# Fitting a nanobody to an ATP synthase subunit

The binder covers a patch of beta strands and neighbouring loops, where hydrophobic side chains lie among charged ones. The target is a bacterial protein containing the N-terminal domain of the ATP synthase F1 delta/epsilon subunit.

Target sequence: MKKFKFELVGIEKNYLEEEIEALICETDLGEISILANHHPLITVVKKGEIKIKKNGEIQKILLPFDSILEVKENKARILTMFPI

Starting nanobody: QVQLQESGGGLVQAGGSLRLSCAVSGITGNVDYMYWYRQAPGKQRELVAIIAVDGVALYADSAKGRFTISRDNTKNTVYLQMDNLKPEDTAVYYCNALHDYKSYWGQGTQVTVSS

Predicted starting complex, target first:
């Protein structure tokens, strides 16, 4: 399965950085799935559970805040509203 | 080198409006993400709004419906339009630029909302 870089970041630090196969998250327009080489995209992701597929296994991650997803150049970054 | 200059703060009566500005210098190209934070006396600094390079914006619950974040990429400047201001909006408002994984803070501008 093709992979891409996934990052979960805040204003002053990275919380997670991994190579993954899929990112599943919820937007105002419904659930979206990001796979390798996805078209560029910036959108809001709702707080709550997101899923990443890593080495064939689903891992669940809780976003405590609504966040911004940016996809470009075979990378997906979720920028979250963590407190300082 | 990189500098952030906030302006537009001041004293305003409840129900009034203010527009904050933050100009970023020392960065080549468009800043990746621009933020507004605020800190009231005796409280933790809290996020107000974020805006991405393409204009996608995210608001804290306290700001939704009353505040609008916007940016002018030709000037690397972010704005916060604050409407229907309340005394609890009184705080120092800070802008932040996140660019190339580095975070830069302004010195803040005081907003005081009188009853």
């Amino acid at each position: 399965m093709k992979k891409f870089k996934f990052e979960l970041v805040g204003i002053e630090k990275n919380y997670l950085e991994e190579e993954i196969e899929a990112l599943i998250c919820e937007t105002d327009l419904g659930e979206i799935s990001i796979l390798a080489n996805h078209h560029p995209l910036i959108t809001v992701v709702k707080k709550g559970e997101i899923k990443i597929k890593k080495n064939g296994e689903i891992q669940k991650i809780l976003l405590p805040f609504d966040s911004i997803l940016e996809v470009k150049e075979n990378k997906a970054r979720i920028l979250t509203m963590f407190p300082i | 080198q990189v500098q952030l200059q906030e302006s537009g703060g001041g004293l305003v009566q409840a129900g009034g409006s203010l527009r904050l500005s933050c100009a970023v210098s020392g960065i080549t190209g468009n800043v990746d993400y621009m933020y507004w934070y605020r800190q009231a006396p005796g409280k933790q600094r809290e996020l107000v709004a974020i805006i991405a390079v393409d204009g996608v914006a995210l608001y804290a619950d306290s700001a939704k419906g009353r505040f609008t974040i916007s940016r002018d990429n030709t000037k690397n400047t972010v704005y916060l339009q604050m409407d229907n201001l309340k005394p609890e909006d009184t705080a120092v408002y800070y802008c932040n630029a996140l660019h190339d994984y580095k975070s830069y803070w302004g010195q803040g501008t005081q907003v005081t909302v009188s009853s």

Every structure here is predicted, and every judgement of binding is drawn from those predictions, without measurement. Numbering runs sequentially along each chain, with no antibody scheme. All substitutions are in the binder, and each design is made from and compared with the working design, the best so far.

## 1. What do Asp54→Trp and Ser103→Arg do?

Asp54 in CDR2 rests on target Ile42, and Ser103 in CDR3 on target Ile11. The design ranks lower. Its placement is uncertain, perhaps because these larger side chains crowd the isoleucines.

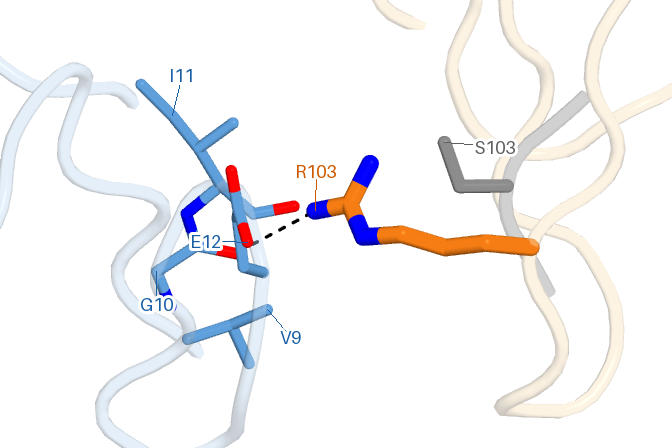
Ser103→Arg near target Ile11 and Glu12, with the old side chain gray, the new one orange and target residues blue. These views use one predicted model apiece and draw its polar contacts as dashes; the description keeps to bonds found in a majority of the models.

## 2. How do Leu58→Gln and Asn96→Thr fare?

Leu58 in CDR2 lies against target Val44, Asp66, Ser67, Ile68 and Met81, while Asn96 in CDR3 meets target Ile11. Predicted binding is greatly reduced. No reliable complex emerges; a polar amide may suit Leu58's largely hydrophobic site poorly.

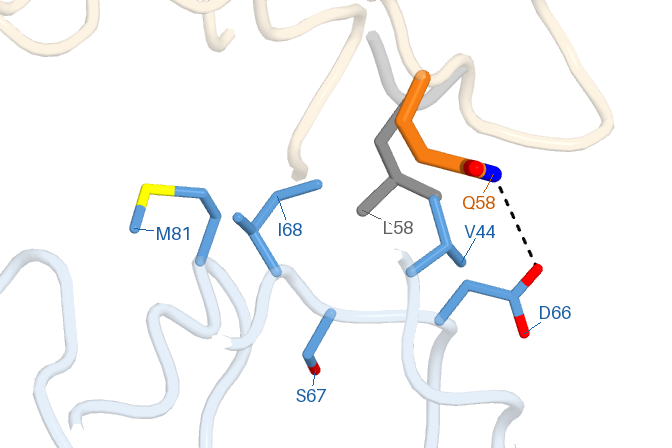
Leu58→Gln with target Val44, Ile68 and Met81.

## 3. What follows from Ala52→Phe and Leu58→Tyr?

Ala52 in CDR2 grazes target Ile42, and Leu58 occupies the site around target Ile68. The pair is predicted to be very damaging. The binder has no clear position, and either ring could be too bulky.

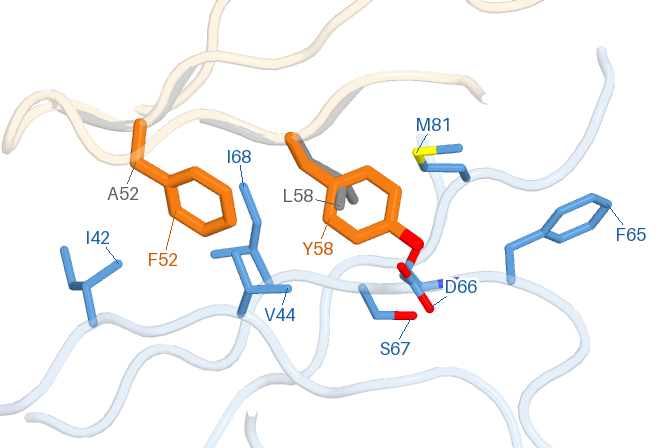
Leu58→Tyr and Ala52→Phe laid onto the earlier pose, near target Ile42, Ile68 and Met81.

## 4. What about Tyr33→Leu, Ala52→Leu and Leu58→Phe?

Tyr33 in CDR1 hydrogen-bonds to target Glu70 and leans on target Leu79. Ala52 skims target Ile42, and Leu58 reaches target Val44 and Met81. The modelled interaction gets much weaker. With the docking unresolved, crowding in CDR2 and loss of the ring at 33 are both plausible causes.

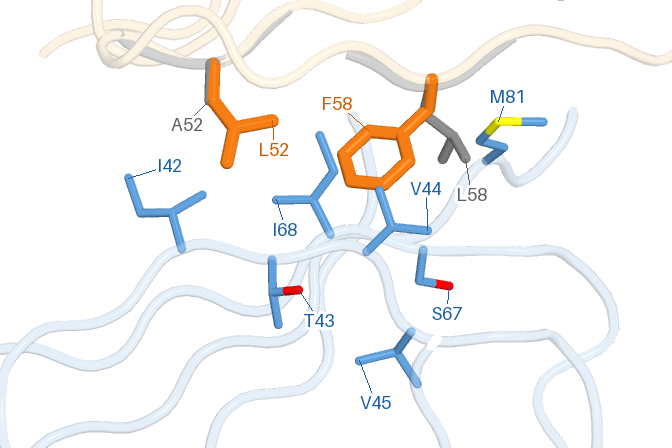
Leu58→Phe and Ala52→Leu overlaid on the earlier pose, beside target Ile42, Val44 and Ile68.

## 5. What do Tyr33→Phe and Ser103→Pro change?

Tyr33 offers its hydroxyl to target Glu70, and Ser103 touches target Ile11. Predicted binding is essentially unchanged. Phe33 lies against target Ile68, Glu70 and Leu79, Pro103 makes no lasting contact, and binder Trp105 loses its hydrogen bond to target Glu12. Ring packing may offset the lost bonds. Neither substitution is carried forward.

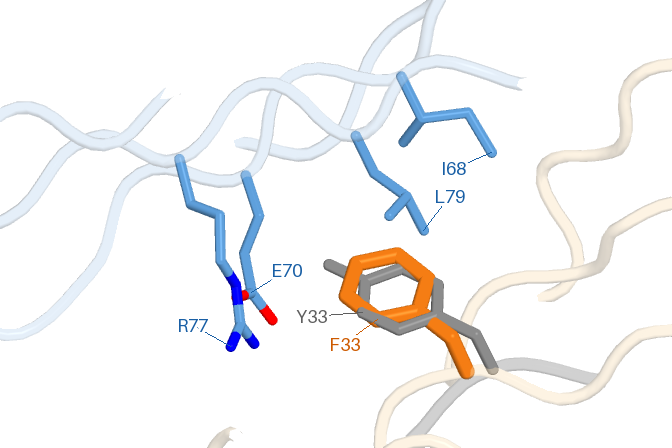
Tyr33→Phe among target Ile68, Glu70, Arg77 and Leu79.

## 6. How do Ile50→Ala and Asp54→Ser compare?

Ile50 in CDR2 covers target Ile68 and Met81, and Asp54 meets target Ile42. Together the substitutions are predicted to be harmful. The complex is poorly defined, but alanine probably leaves a gap over hydrophobic surface.

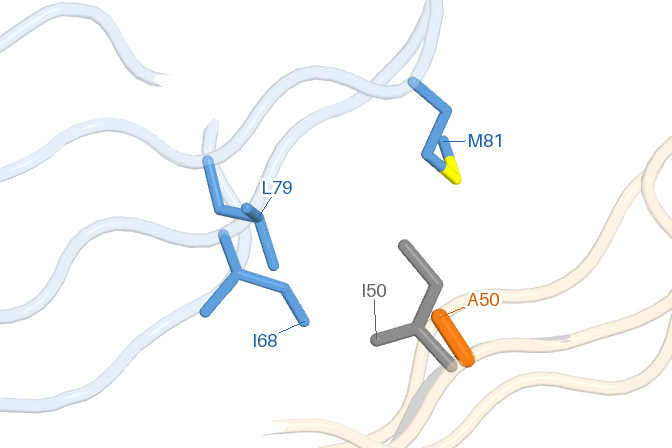
Ile50→Ala facing target Ile68, Leu79 and Met81.

## 7. What comes of Tyr33→Trp, Val56→Ile and Tyr101→Ser?

Tyr33 bonds to target Glu70, Val56 in CDR2 touches target Ile42, and Tyr101 in CDR3 hydrogen-bonds to target Glu7 and Arg77. This design ranks far lower. No dependable placement is found. Tryptophan may not fit, or serine may be too short to cover target Arg77.

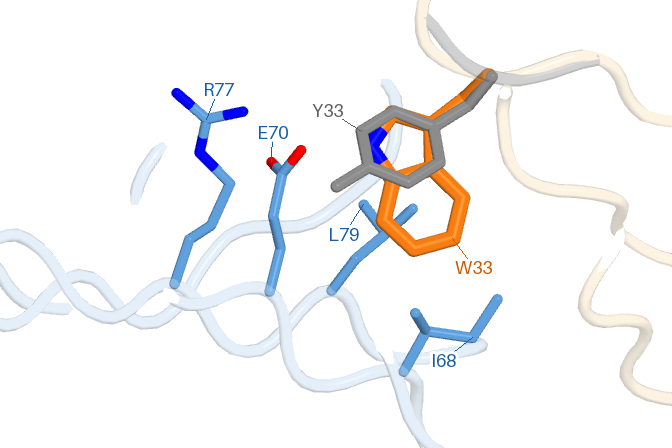
Tyr33→Trp set onto the earlier pose, near target Glu70, Arg77 and Leu79.

## 8. What is the effect of Tyr33→Arg, Tyr35→Phe and Tyr59→His?

Tyr33 contacts target Glu70 and Leu79, its CDR1 neighbour Tyr35 target Ile11 and Leu79, and Tyr59 in CDR2 just brushes target Met81. The modelled interaction weakens sharply, and its geometry is uncertain. Arginine could pair with target Glu70, but might be repelled by target Arg77.

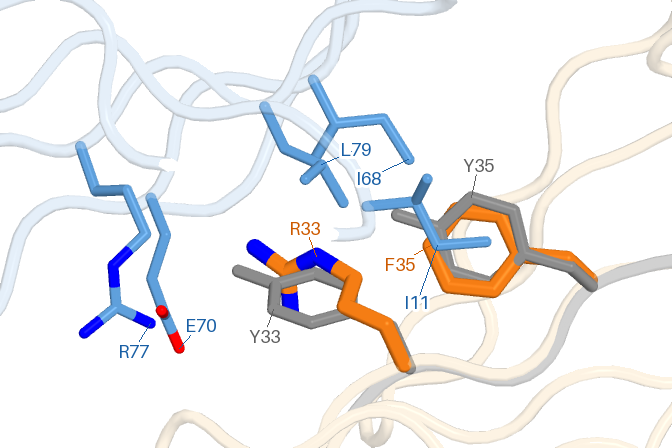
Tyr33→Arg and Tyr35→Phe laid onto the earlier pose, with target Ile11, Glu70 and Arg77.

## 9. Where do Asp54→Arg and Leu58→Glu lead?

Asp54 sits on target Ile42, and Leu58 between target Asp66 and several hydrophobic residues. Predicted binding falls a long way. The binder finds no settled position; glutamate would probably be costly to bury beside another acid.

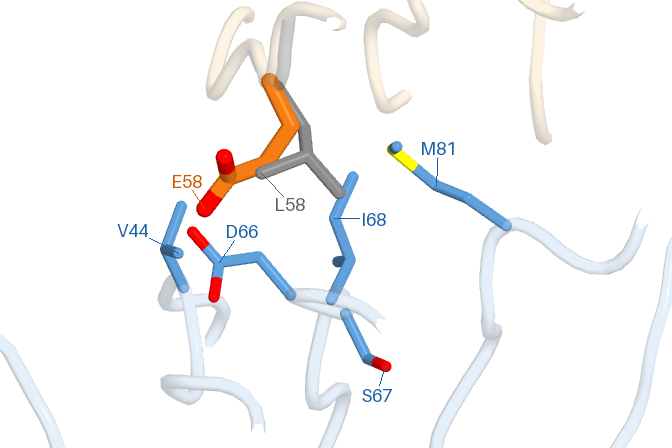
Leu58→Glu overlaid on the earlier pose, near target Asp66, Ile68 and Met81.

## 10. What do Ile50→Leu and Leu58→Val do?

Both original side chains touch target Ile68 and Met81, and Leu58 also meets target Val44, Asp66 and Ser67. The pair is predicted to be advantageous and enters the working design. Those contacts persist, binder Lys64 in the framework gains a salt bridge to target Asp66, and binder Tyr101 settles against target Glu7. The reshaped side chains may let the surfaces sit closer.

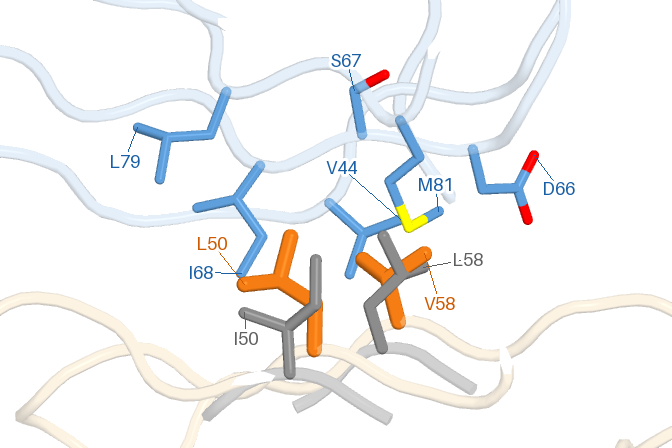
Leu58→Val and Ile50→Leu against target Val44, Asp66, Ile68 and Met81.

## 11. How do Asp54→Asn, Ala57→Ser and Tyr101→Leu fare?

Asp54 touches target Ile42, Ala57 in CDR2 grazes target Val44, and Tyr101 now hydrogen-bonds to target Glu7, Lys75 and Arg77. Predicted binding is improved, and all three are kept. Asn54 and Ser57 retain the old contacts, while Leu101 rests on target Arg77 without the hydrogen bonds. The contacts don't explain the gain, though removing a charge beside target Ile42 may help.

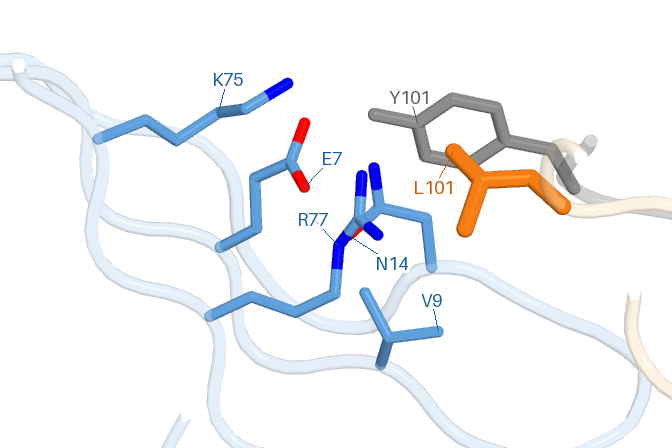
Tyr101→Leu near target Glu7, Val9, Lys75 and Arg77.

## 12. What about Tyr33→Phe, Leu50→Ile and Val56→Phe?

Tyr33 bonds to target Glu70, Leu50 covers target Ile68 and Met81, and Val56 now meets target Ile42, Thr43 and Ile68. The combination ranks much lower, with no trustworthy docking. Phe33 and Ile50 each appeared in well-defined complexes earlier, so suspicion falls on the bulk of Phe56.

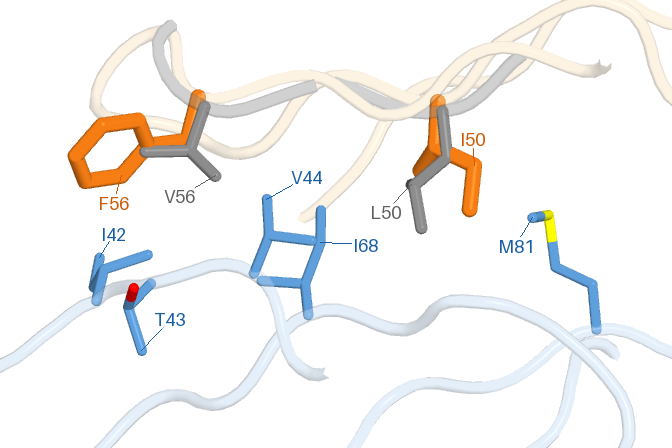
Val56→Phe and Leu50→Ile beside target Ile42, Thr43, Ile68 and Met81.

## 13. What follows from Asn54→Tyr, Val58→Asn and Ser103→Phe?

Asn54 contacts target Ile42, Val58 the site around target Ile68, and Ser103 target Ile11. These substitutions are predicted to be very harmful. The arrangement is unresolved; polarity at 58 or either added ring could be responsible.

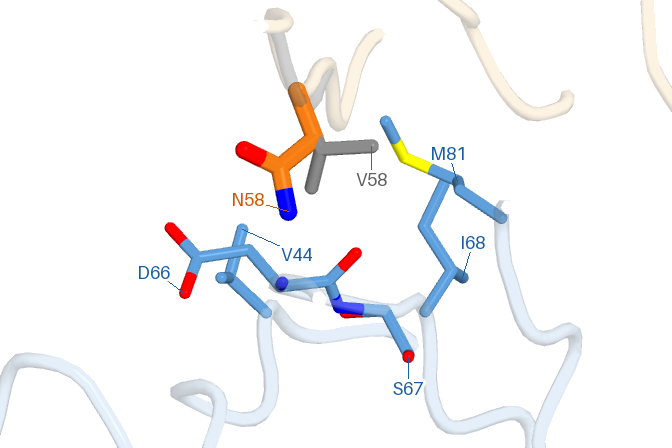
Val58→Asn set onto the earlier pose, among target Val44, Ile68 and Met81.

## 14. What do Ala52→Ile, Val58→Ile and Leu101→Glu change?

Ala52 now touches target Ile68, as does Val58, and Leu101 lies along target Arg77. Predicted binding is strongly reduced, and the binder's position is unclear. Larger side chains may crowd target Ile68, and glutamate, though complementary to target Arg77, would also be near target Glu7.

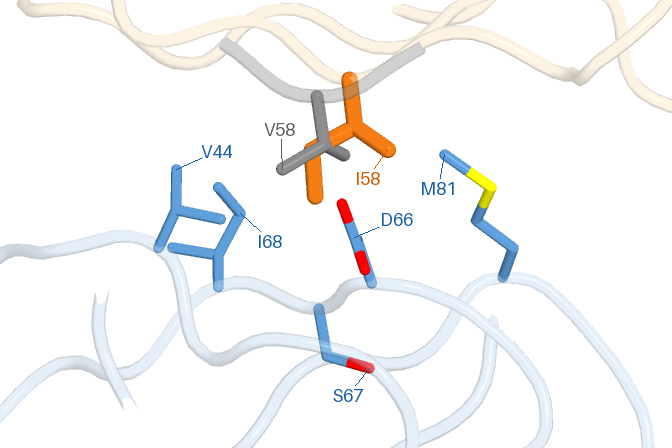
Val58→Ile with target Val44, Ile68 and Met81.

## 15. What comes of Tyr33→Ile, Val58→Met and Ser103→Ile?

Tyr33 engages target Glu70 and Leu79, Val58 the site between target Val44 and Met81, and Ser103 target Ile11. The modelled interaction becomes far weaker.

The binder shifts: Ile33 only grazes target Ile68, Met58 keeps just target Asp66, and Ile103 skims target Val9. Binder Asp32 gains a salt bridge to target Lys72 but nears the like-charged target Glu70. Binder Tyr37 and Arg45 leave target Ile84, and binder Ala52 leaves target Ile68. Hydrophobicity apparently cannot replace shape.

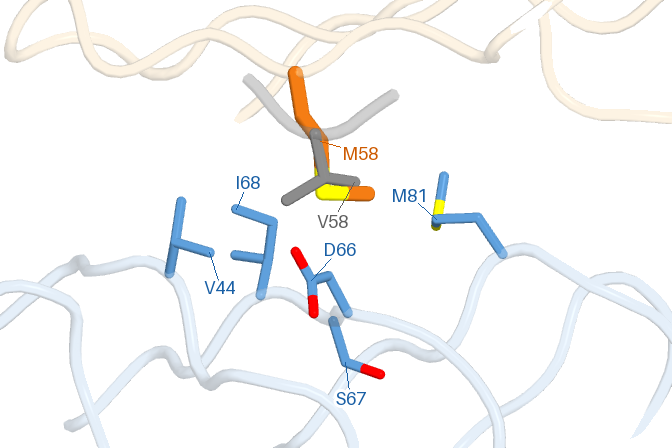
Val58→Met near target Val44, Asp66 and Met81.

## 16. How do Tyr33→Lys and Leu101→Trp compare?

Tyr33 lies by target Glu70 and Leu79, and Leu101 on target Arg77. The result ranks far lower, without a reliable placement. Lysine may be a poor substitute for a flat ring, and tryptophan may be too large.

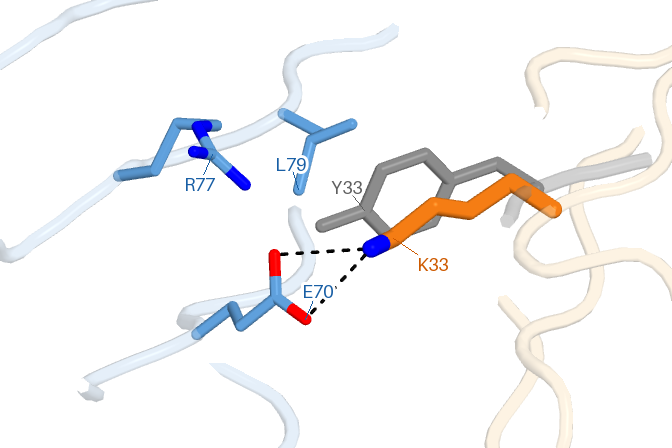
Tyr33→Lys facing target Glu70, Arg77 and Leu79.

## 17. What is the effect of Met34→Phe and Tyr59→Phe?

Met34 in CDR1 makes no lasting target contact, and Tyr59 only brushes target Met81. The modelled interaction gets much stronger, and both substitutions join the working design. Neither gains a contact, but binder Tyr35 now hydrogen-bonds to the backbone of target Ile11 and Thr80 and touches target Met81. The effect is probably indirect, perhaps through internal packing that repositions Tyr35.

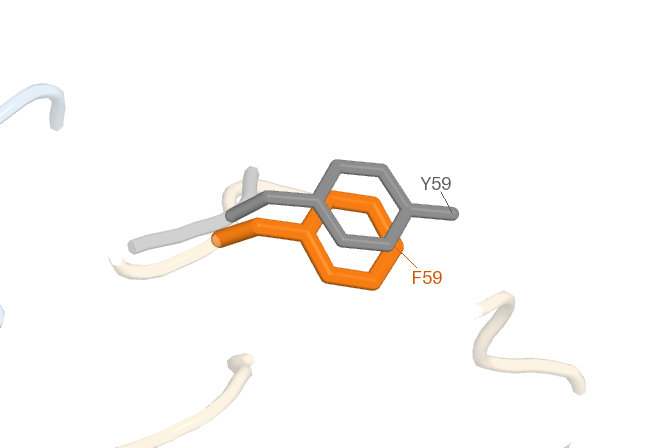
Tyr59→Phe, with no target residue close enough to be drawn.

## 18. Where do Val58→Asn, Leu101→Gly and Ser103→Asn lead?

Val58 occupies the site around target Ile68, Leu101 now covers target Val9 and Arg77, and Ser103 hydrogen-bonds to the backbone of target Ile11. The set is predicted to be highly damaging. The complex is ill-defined, plausibly because hydrophobic contact is sacrificed at both 58 and 101.

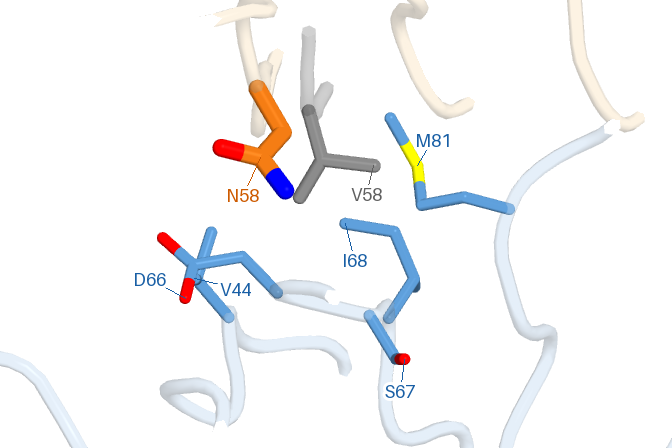
Val58→Asn beside target Val44, Asp66, Ile68 and Met81.

## What this target wants from a binder

Design 17 is the best overall, ranking far above the start with a confidently predicted interface. It carries Met34→Phe, Ile50→Leu, Asp54→Asn, Ala57→Ser, Leu58→Val, Tyr59→Phe and Tyr101→Leu.

Final nanobody: QVQLQESGGGLVQAGGSLRLSCAVSGITGNVDYFYWYRQAPGKQRELVALIAVNGVSVFADSAKGRFTISRDNTKNTVYLQMDNLKPEDTAVYYCNALHDLKSYWGQGTQVTVSS

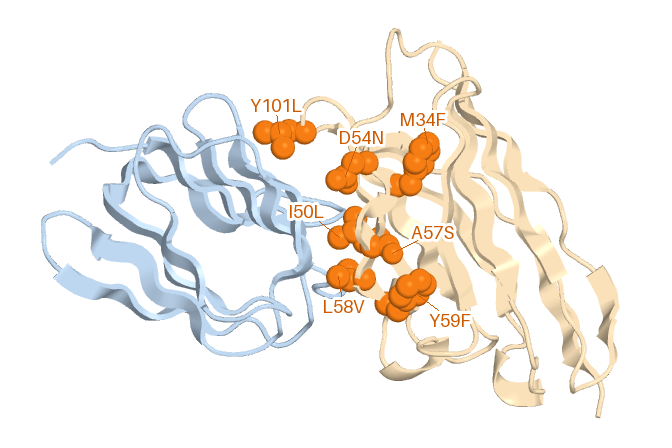
The final complex, with the target pale blue, the binder pale orange and side chains that differ from the start as orange spheres.

Substitutions always came in groups, so individual preferences remain inferences. The predictions favor compact aliphatic side chains over target Ile42, Val44, Ile68 and Met81, supplied by binder Leu50, Ala52, Val56 and Val58, with neutral Asn54 alongside. They also favor binder Leu101 over target Val9 and Arg77, and phenylalanines at 34 and 59 in supporting roles.

Binder Tyr33 provides a ring against target Leu79 and hydrogen bonds to target Glu70 and Arg77. Binder Tyr35 and Ser103 bond to the backbone of target Ile11, whose side chain is surrounded by binder residues including Tyr37, Leu47, Asn96 and Trp105. The framework also covers target Ile84 and pairs its Lys64 with target Asp66.

The predictions discourage polar, charged or aromatic residues at binder position 58, where even isoleucine and methionine appeared only in much poorer designs. They likewise disfavor added bulk at 52, 54, 56 and 103, alanine at 50, very small residues at 101, and anything tried at 33 other than tyrosine or, possibly, phenylalanine.